Scientist: One helical leucine in this target, a plasmid stabilization protein from Gammaproteobacteria, has three side chains of the starting antibody gathered against it.
The target sequence: MSKVEVTQVAVQSLTMLSRYMAEFISPADALKVVSQLLNLSQQRLSDNPLQFPLCHELERLGVMDYRQITVDKYKILYRYDPSLDTAFITAFMRQKQSAQQLLIDYTLLSR
The starting Fv: VH: EVQLVESGGNLVQPGGSLRLSCEVSGFKLPNNVMSWVRQAPGQGLEWLSIIFPPGTTFYAESVKDRFTISRPDSKNTLYLQMNSLRAEDTGTYFCARGDGDIEFGMDVWGQGTTVTVSS VL: DIQMTQSPSSLSASVGDRVTITCQASQDSRNSLNWYQQKPGKAPKLLIYGADKLQTGVSSKFSGSGSGTHFTLTISSLQPEDIATYYCQQYMGLTYSFGGGTKVEIK

Computed backbone of the complex, before any changes:
């Protein structure tokens, strides 16, 4: 089974997603979604990190490093390193949220 | 019976480090949401950190980058590594369990362990 | 950050009195509020979750109400074993915060 790691950018994006969801669904349901996204990504990526397609938005820009899990109204951005047999979860976001913009925002914030 | 027992509280100097332990019995630690909460002498409760299965962590801004919550898979023990300690970190530290069926309310608490940061 | 303002900070009441404690959130918190009881020298105990839901094993003399920015905890008939400090705690998002506490005493 492959290793799965949640990056600091993913933690930051999940925190913001949780705050967003709490305004539109109950805060309790937002926490349940957080738990479900974490469990799903861990289970599916540890089982087969290559089962999901490349991130369509980033692929169009020539960036082939990222794959995407689509779950209901959400998407999970990750990349897989075969040399480490490890999936690195990079971001959690709403399905319609731009992956490019999110990576830009968190790169600027992490500086 | 479900129990949480904290240990490792001590007197330390400012800038020092300390590792707190929370021994768990009556349930498996990796299947629960766990938090650390502290209480300064004569003061209210302050949430510090939470860990979700399978191991994702979140922190209060007051302790971010200084404190690390962890739970090694092979142990029924939750840890809080505290670095760069300050006088305002003085207090009683509790570990607590959150259950998704009760909206992650902290339904089980340890008795607490006391940390004093003083020169 | 959602700041929780709890009032009163302390109160004294007679045995058998109905006691009400309030929490005010700085922002709309929906129903994301828990209530805890802490007796001197002890760990907190969960009483109410989701603003108005009674935790298993907790006496029905405790009840919670409210949503949005205003929440109340009610003790229907105060008894000596209810001497404690009571805390509200919001959980909107992944950053929790507690109210400052209400110390309840018997006259």
């Amino acid at each position: 089974m492959s290793k799965v790691e949640v990056t600091q950018v993913a933690v930051q994006s999940l925190t913001m997603l949780s705050r967003y969801m709490a305004e539109f669904i109950s805060p309790a349901d937002a926490l349940k979604v957080v738990s479900q996204l974490l469990n799903l990504s861990q289970q599916r990526l540890s089982d087969n990190p290559l089962q999901f397609p490349l991130c369509h938005e980033l692929e169009r820009l020539g960036v082939m490093d990222y794959r995407q899990i689509t779950v209901d109204k959400y998407k999970i951005l990750y990349r897989y390193d075969p040399s480490l047999d490890t999936a690195f979860i990079t971001a959690f976001m709403r399905q319609k949220q731009s992956a490019q913009q999110l990576l830009i925002d968190y790169t600027l914030l992490s500086r | 019976e479900v129990q949480l027992v904290e240990s490792g509280g001590n007197l330390v100097q400012p800038g020092g480090s300390l590792r707190l332990s929370c021994e768990v019995s009556g349930f498996k630690l990796p299947n629960n949401v766990m938090s650390w909460v502290r209480q300064a002498p004569g003061q209210g409760l302050e949430w510090l950190s939470i860990i979700f299965p399978p191991g994702t962590t979140f922190y209060a801004e007051s302790v971010k980058d200084r404190f690390t919550i962890s739970r090694p898979d092979s142990k029924n023990t939750l840890y809080l590594q505290m670095n760069s300690l300050r006088a305002e970190d003085t207090g009683t530290y509790f570990c607590a369990r959150g259950d998704g069926d009760i909206e992650f309310g902290m339904d089980v608490w340890g008795q607490g362990t006391t940390v004093t940061v003083s020169s | 950050d959602i700041q929780m303002t709890q009032s009163p900070s302390s109160l004294s009441a007679s045995v058998g009195d109905r006691v009400t404690i309030t929490c005010q959130a700085s922002q709309d918190s929906r129903n994301s509020l828990n209530w805890y009881q802490q007796k001197p020298g002890k760990a907190p105990k969960l009483l109410i979750y989701g603003a108005d839901k009674l935790q298993t094993g907790v006496s029905s003399k405790f009840s919670g109400s409210g949503s949005g920015t205003h929440f109340t905890l009610t003790i229907s008939s105060l008894q000596p074993e209810d001497i404690a400090t009571y805390y509200c705690q919001q959980y909107m998002g992944l950053t929790y915060s507690f109210g400052g506490g209400t110390k309840v005493e018997i006259k």
What else does the antibody cover?

Colleague: All structures and binding effects here are predictions, with no binder made or tested. Numbering runs sequentially along each chain. That leucine is L38, under CDR-H2. CDR-H3 meets target A28, L31 and K32, while VL covers a stretch from T15 to V34.

Scientist: What happens with VH P54G/G100E and VL R30Y/Y91T?

Colleague: Computed binding goes up, and this becomes the parent sequence. VH G54 trades proline's packing for a backbone hydrogen bond to target N39, and VH E100 reaches K32 and hydrogen-bonds to S35. VL Y30 lies against R19, A22 and E23, replacing arginine's hydrogen bonds to the target backbone, while VL T91 largely withdraws from A28 and L31. The pose shifts too, so no single mutation can take the credit.

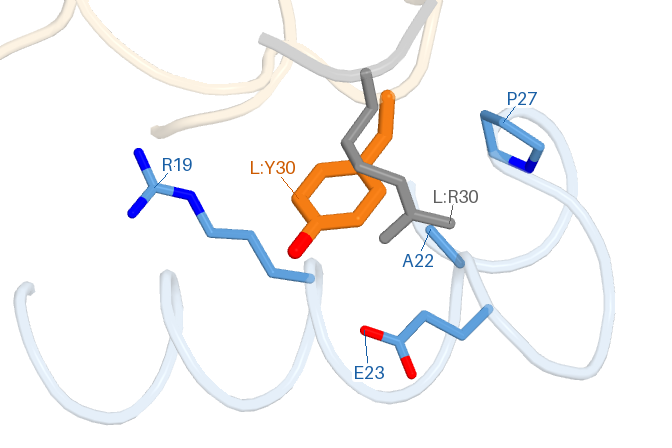
VL R30Y near target R19, A22, E23 and P27, with the old binder overlaid on the new pose: old side chain gray, new orange, target blue. Here and below, any dashes link polar atoms that lie close in one sampled model; a bond that most other predictions lack is treated as absent in the text.

Scientist: And VH F52Y/T56I/E103Y with VL S32L?

Colleague: That design is superior by the score, so all four carry forward. VH I56 extends beyond target L38 to V6 and Q42, and VL L32 settles onto P27 and L31, which serine only grazes. VH Y52 and Y103 keep their predecessors' partners. Covering more nonpolar surface plausibly helps.

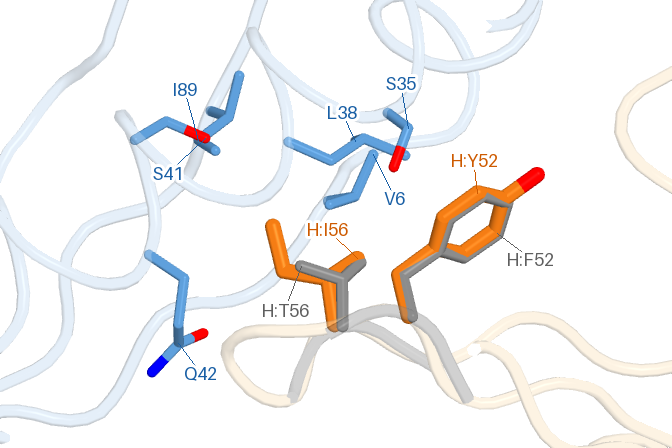
VH T56I/F52Y with target V6, S35, L38 and Q42.

Scientist: How about VH Y52F/P53Q/I56F with VL L32S?

Colleague: These are expected to reduce affinity. VH F56 spreads onto target V4, E5 and I89, but VH F52 loses S35 and VL S32 gives up the packing on P27 and L31. VH Q53 stays peripheral. A broader contact in one place apparently fails to offset the other changes.

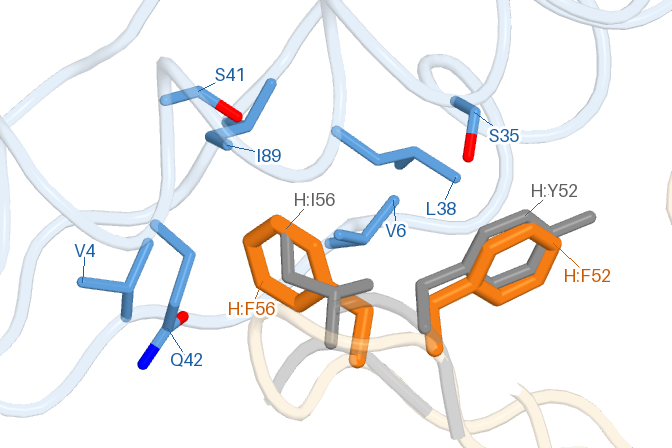
VH I56F/Y52F with target V4, V6, S35, L38 and I89.

Scientist: What if VH G54P/E100G restores those starting residues?

Colleague: Computed binding drops sharply. Neither residue holds a steady contact, the packing on target K32 from VH 100 disappears, and the antibody sits differently. Proline's rigidity, the missing glutamate or both could be responsible.

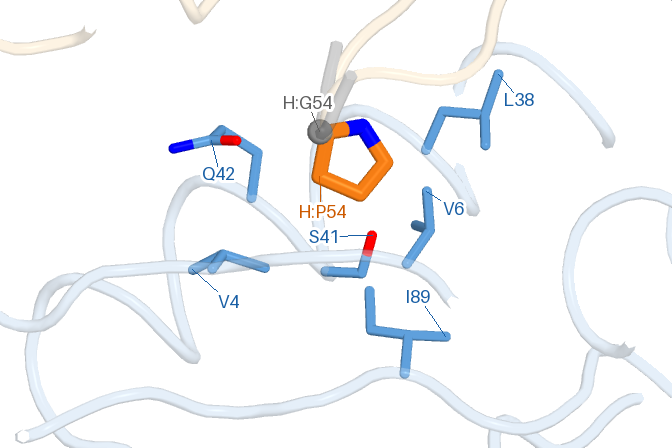
VH G54P near target L38, S41 and Q42, with the old binder overlaid on the new pose.

Scientist: Where does VH F104L with VL D28E leave us?

Colleague: Far inferior by the score. VH L104 still touches target L31, and VL E28 keeps the backbone hydrogen bond to R19. VH E100 loses K32, but the contacts hardly explain so large a fall.

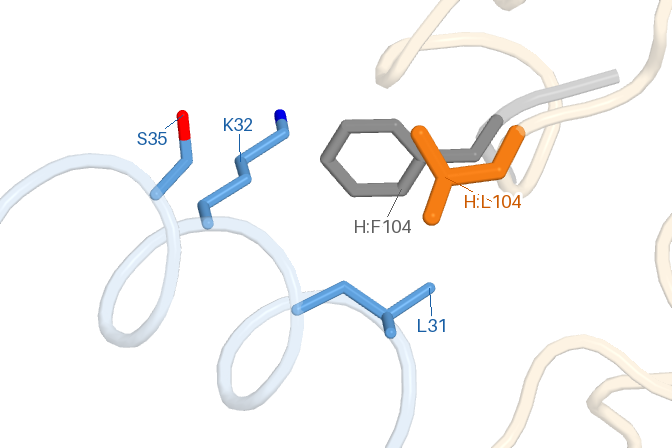
VH F104L with target L31, K32 and S35.

Scientist: What about VH P53K/F58L?

Colleague: The pair is expected to enhance affinity and joins the parent sequence. VH L58 rests on target V6 instead of V11 and L38, while VH K53 only brushes N39. VH I56 gains V4, and VH E100 gains L31 and S35, although the salt bridge from VH D101 to K32 goes. The benefit may come from neighbors settling differently.

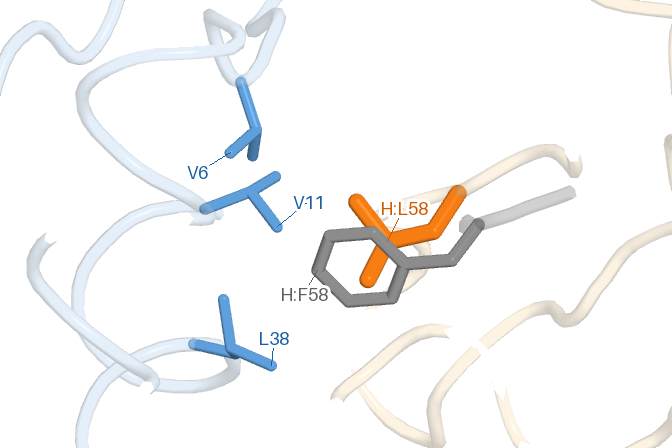
VH F58L with target V6, V11 and L38.

Scientist: And VH Y52K/G54L with VL M92L/G93P?

Colleague: Computed binding goes down steeply. No reliable pose emerges, so the new contacts are unknown. In the parent sequence, VH Y52 covers target L38, VH G54 bonds to N39 and VL M92 lies on S18 and R19. A charge beside L38 or a stiffer CDR-L3 could disturb that arrangement.

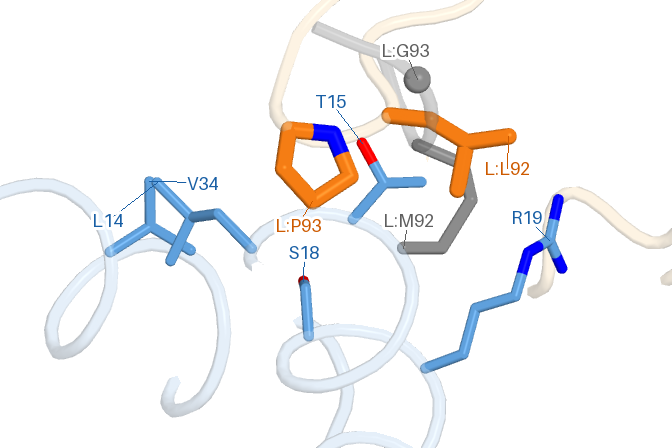
VL G93P/M92L overlaid on the parent sequence's pose, near target T15, S18 and R19.

Scientist: How do VH K53I/G54A/D101N and VL L32W fare?

Colleague: They are about level by the score, so the parent sequence stands. VH A54 keeps the bond to target N39 and adds packing there and on Q42 and Q43. VL W32 stretches to S18, A22 and A30 and hydrogen-bonds to the P27 backbone. VH I53 and N101 remain marginal. The larger footprint brings no net predicted gain.

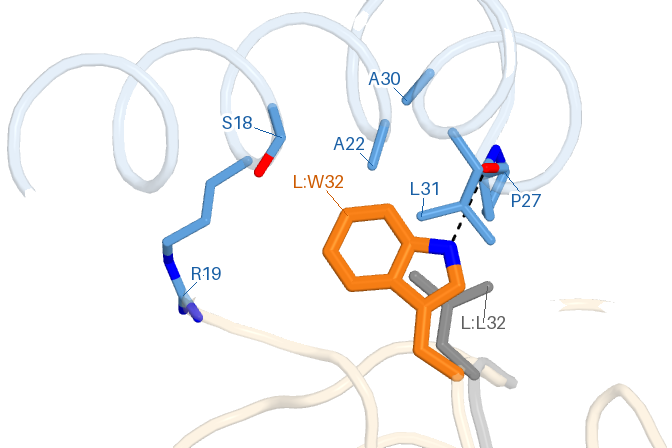
VL L32W with target S18, A22, P27, A30 and L31.

Scientist: Suppose VL L32W comes with VH Y52L/G55N/Y103D?

Colleague: That is expected to reduce affinity greatly. The tryptophan makes much the same contacts, which points toward the VH mutations. VH D103 loses target A28 and puts a charge against nonpolar L31. VH L52 keeps L38 but lacks a ring, and VH N55 only skims Q42. VH I56 and E100 also shed contacts.

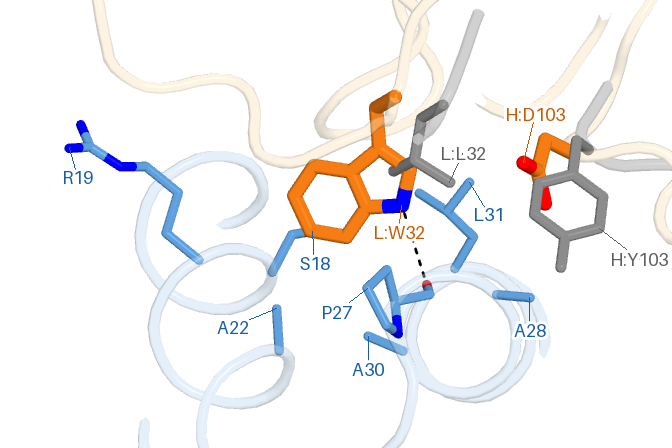
VL L32W and VH Y103D with target P27, A28, A30 and L31.

Scientist: What about VH Y52L/Y103N with VL Q27F/G93L?

Colleague: The design is much inferior by the score. VL L93 gains target L14, T15 and V34, but VH N103 nearly lets go of A28 and L31, and VL F27 cannot make glutamine's hydrogen bond to R19. VH L52 again touches L38. Both this design and the previous one remove the two VH tyrosines, suggesting that at least one matters.

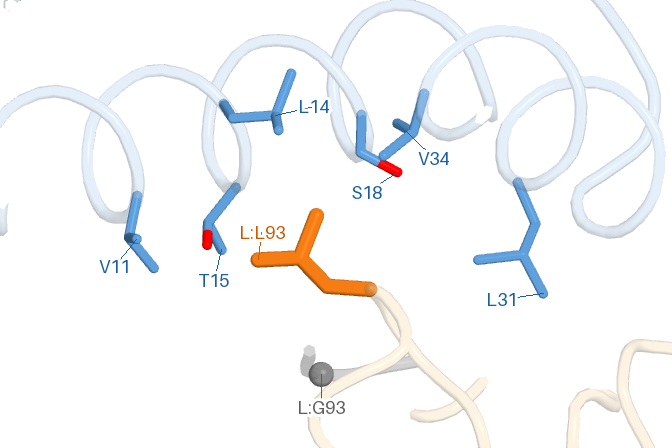
VL G93L near target L14, T15 and V34, with the old binder overlaid on the new pose.

Scientist: And VH K53L/G54S/E100H with VL L32V?

Colleague: Computed binding goes far down. VH S54 loses the backbone bond to target N39. VH H100 still lies on L31 and K32, but lacks the S35 bond and a negative charge to complement the lysine. The shorter VL V32 misses P27, while VH L53 stays at the edge. These losses may add up.

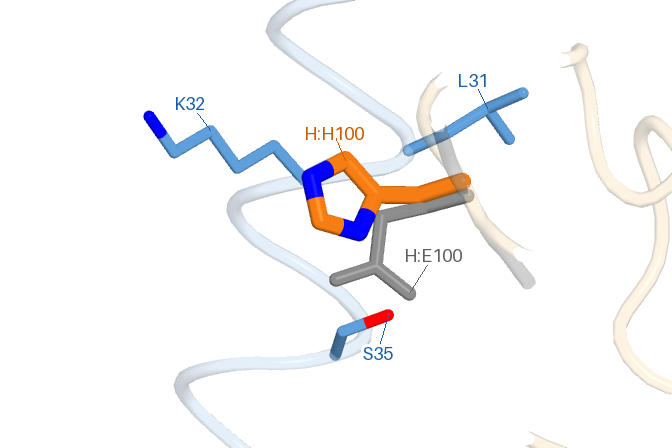
VH E100H with target L31, K32 and S35.

Scientist: What do VH V33L/G54A/I56A and VL L94M do?

Colleague: Expected affinity is essentially unchanged, and the parent sequence stays. VH A56 gives up target V4 and V6 but holds L38 and Q42, and VH A54 again preserves the N39 bond. VL M94 keeps V11 and swaps L14 for V34, while VH L33 has no steady contact. Reaching the target's strand seems dispensable in this combination.

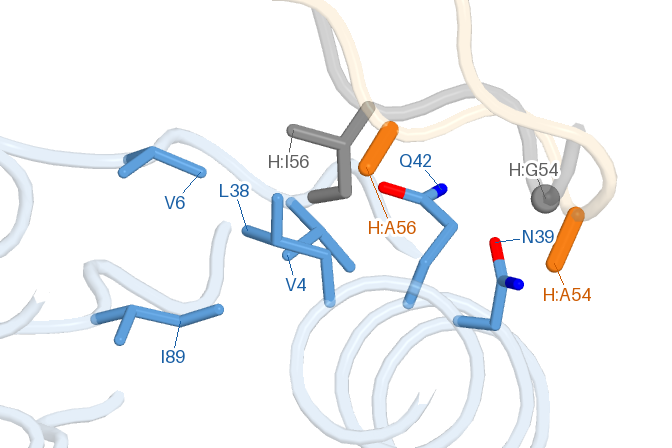
VH I56A/G54A with target V4, V6, L38, N39 and Q42.

Scientist: How about VL T91V/G93A?

Colleague: Computed binding holds about steady, so neither is kept. Before and after, VL 91 only grazes target L31 and VL 93 only grazes T15. VH E100 loses its packing while VH D101 forms a salt bridge with K32, so one acid may stand in for the other.

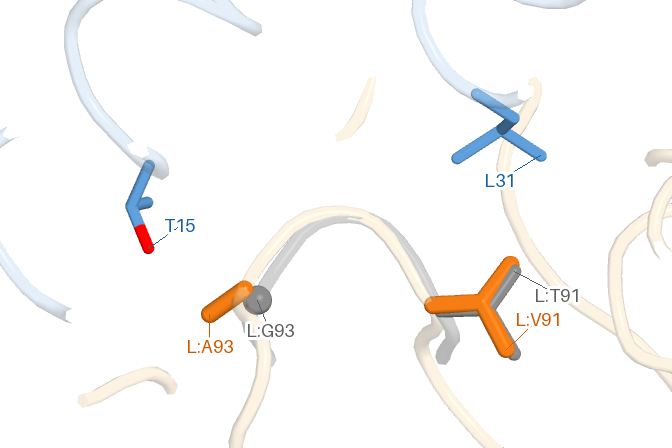
VL T91V/G93A with target T15 and L31.

Scientist: And VL L94I/T95P?

Colleague: By the score, that roughly ties with the parent sequence, which remains. VL I94 keeps target V11 but loses L14, and VL 95 has no lasting contact as either residue. The exact hydrophobic shape at VL 94 seems to matter little.

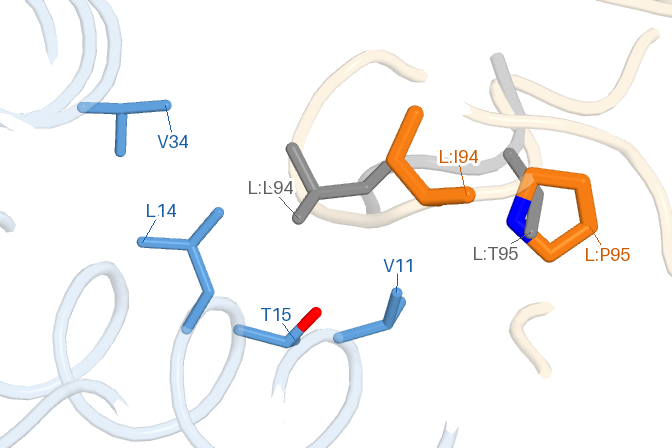
VL L94I/T95P with target V11, L14, T15 and V34.

Scientist: What about VH N31S/N32Y?

Colleague: No real change in affinity is expected, and neither carries forward. These CDR-H1 positions make no steady target contact before or after. VH E100 loses its hold on target S35, apparently at little cost.

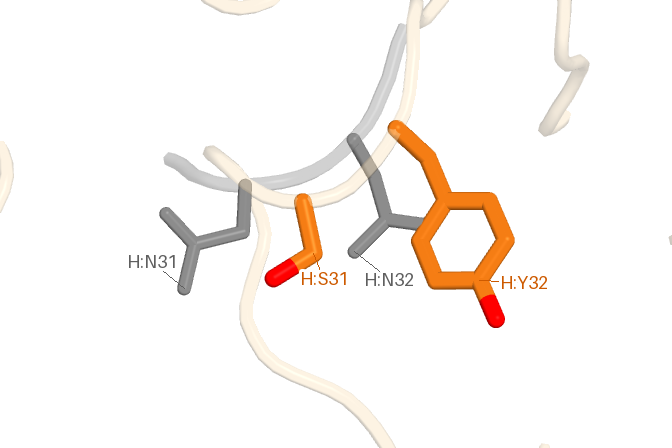
VH N31S/N32Y, with no target residue close enough to draw.

Scientist: And VH Y52V/D101G with VL Y30R/L32Y?

Colleague: Computed binding falls heavily, with no dependable pose. The mutations remove the VH ring on target L38, an acid near K32, and the VL tyrosine that covers A22, E23 and P27 and hydrogen-bonds to E23. They also enlarge VL 32 beside P27 and L31. Their effects cannot be separated.

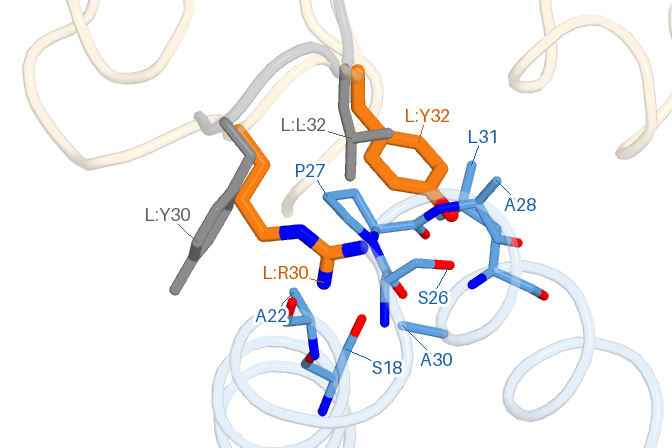
VL Y30R/L32Y overlaid on the parent sequence's pose, near target A22, P27, A28 and L31.

Scientist: Which design comes out best overall?

Colleague: The one carrying VH F52Y/P53K/P54G/T56I/F58L/G100E/E103Y and VL R30Y/S32L/Y91T. It is far superior to the start by the score, and its interface is predicted with confidence.
Its sequence: VH: EVQLVESGGNLVQPGGSLRLSCEVSGFKLPNNVMSWVRQAPGQGLEWLSIIYKGGITLYAESVKDRFTISRPDSKNTLYLQMNSLRAEDTGTYFCARGDEDIYFGMDVWGQGTTVTVSS VL: DIQMTQSPSSLSASVGDRVTITCQASQDSYNLLNWYQQKPGKAPKLLIYGADKLQTGVSSKFSGSGSGTHFTLTISSLQPEDIATYYCQQTMGLTYSFGGGTKVEIK

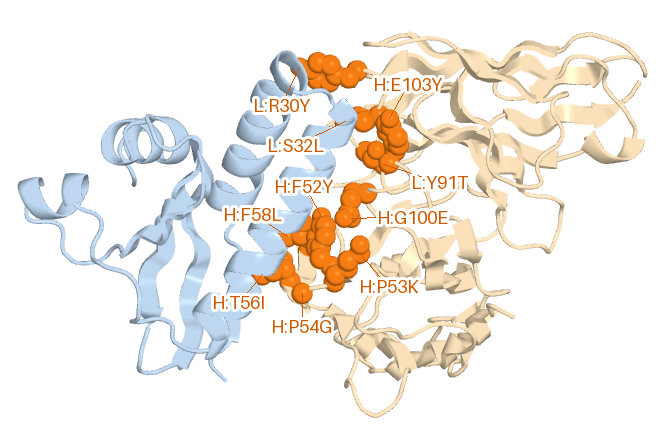
The whole final complex, target pale blue and binder pale orange, with side chains that differ from the start as orange spheres.

Scientist: So what does this target want from a binder?

Colleague: The predictions favor covering two nonpolar patches, though every inference rests on grouped mutations. At target L38, they favor tyrosine at VH 52, with aliphatic residues at VH 56 and 58 alongside. Around P27, A28 and L31, they favor aromatics at VH 103 and 104, tyrosine at VL 30 and leucine at VL 32, where tryptophan can also fit.

For the polar surroundings, they favor glycine or alanine at VH 54 for the backbone bond to target N39, glutamate at VH 100 near K32 and S35, and glutamine at VL 27 for R19. VL 94 accepts several hydrophobic side chains against V11.

They argue against removing the rings at VH 52, 103 or 104, shrinking VL 32, or placing proline, leucine or serine at VH 54. Added bulk and extra contacts are no guarantee of better predicted binding.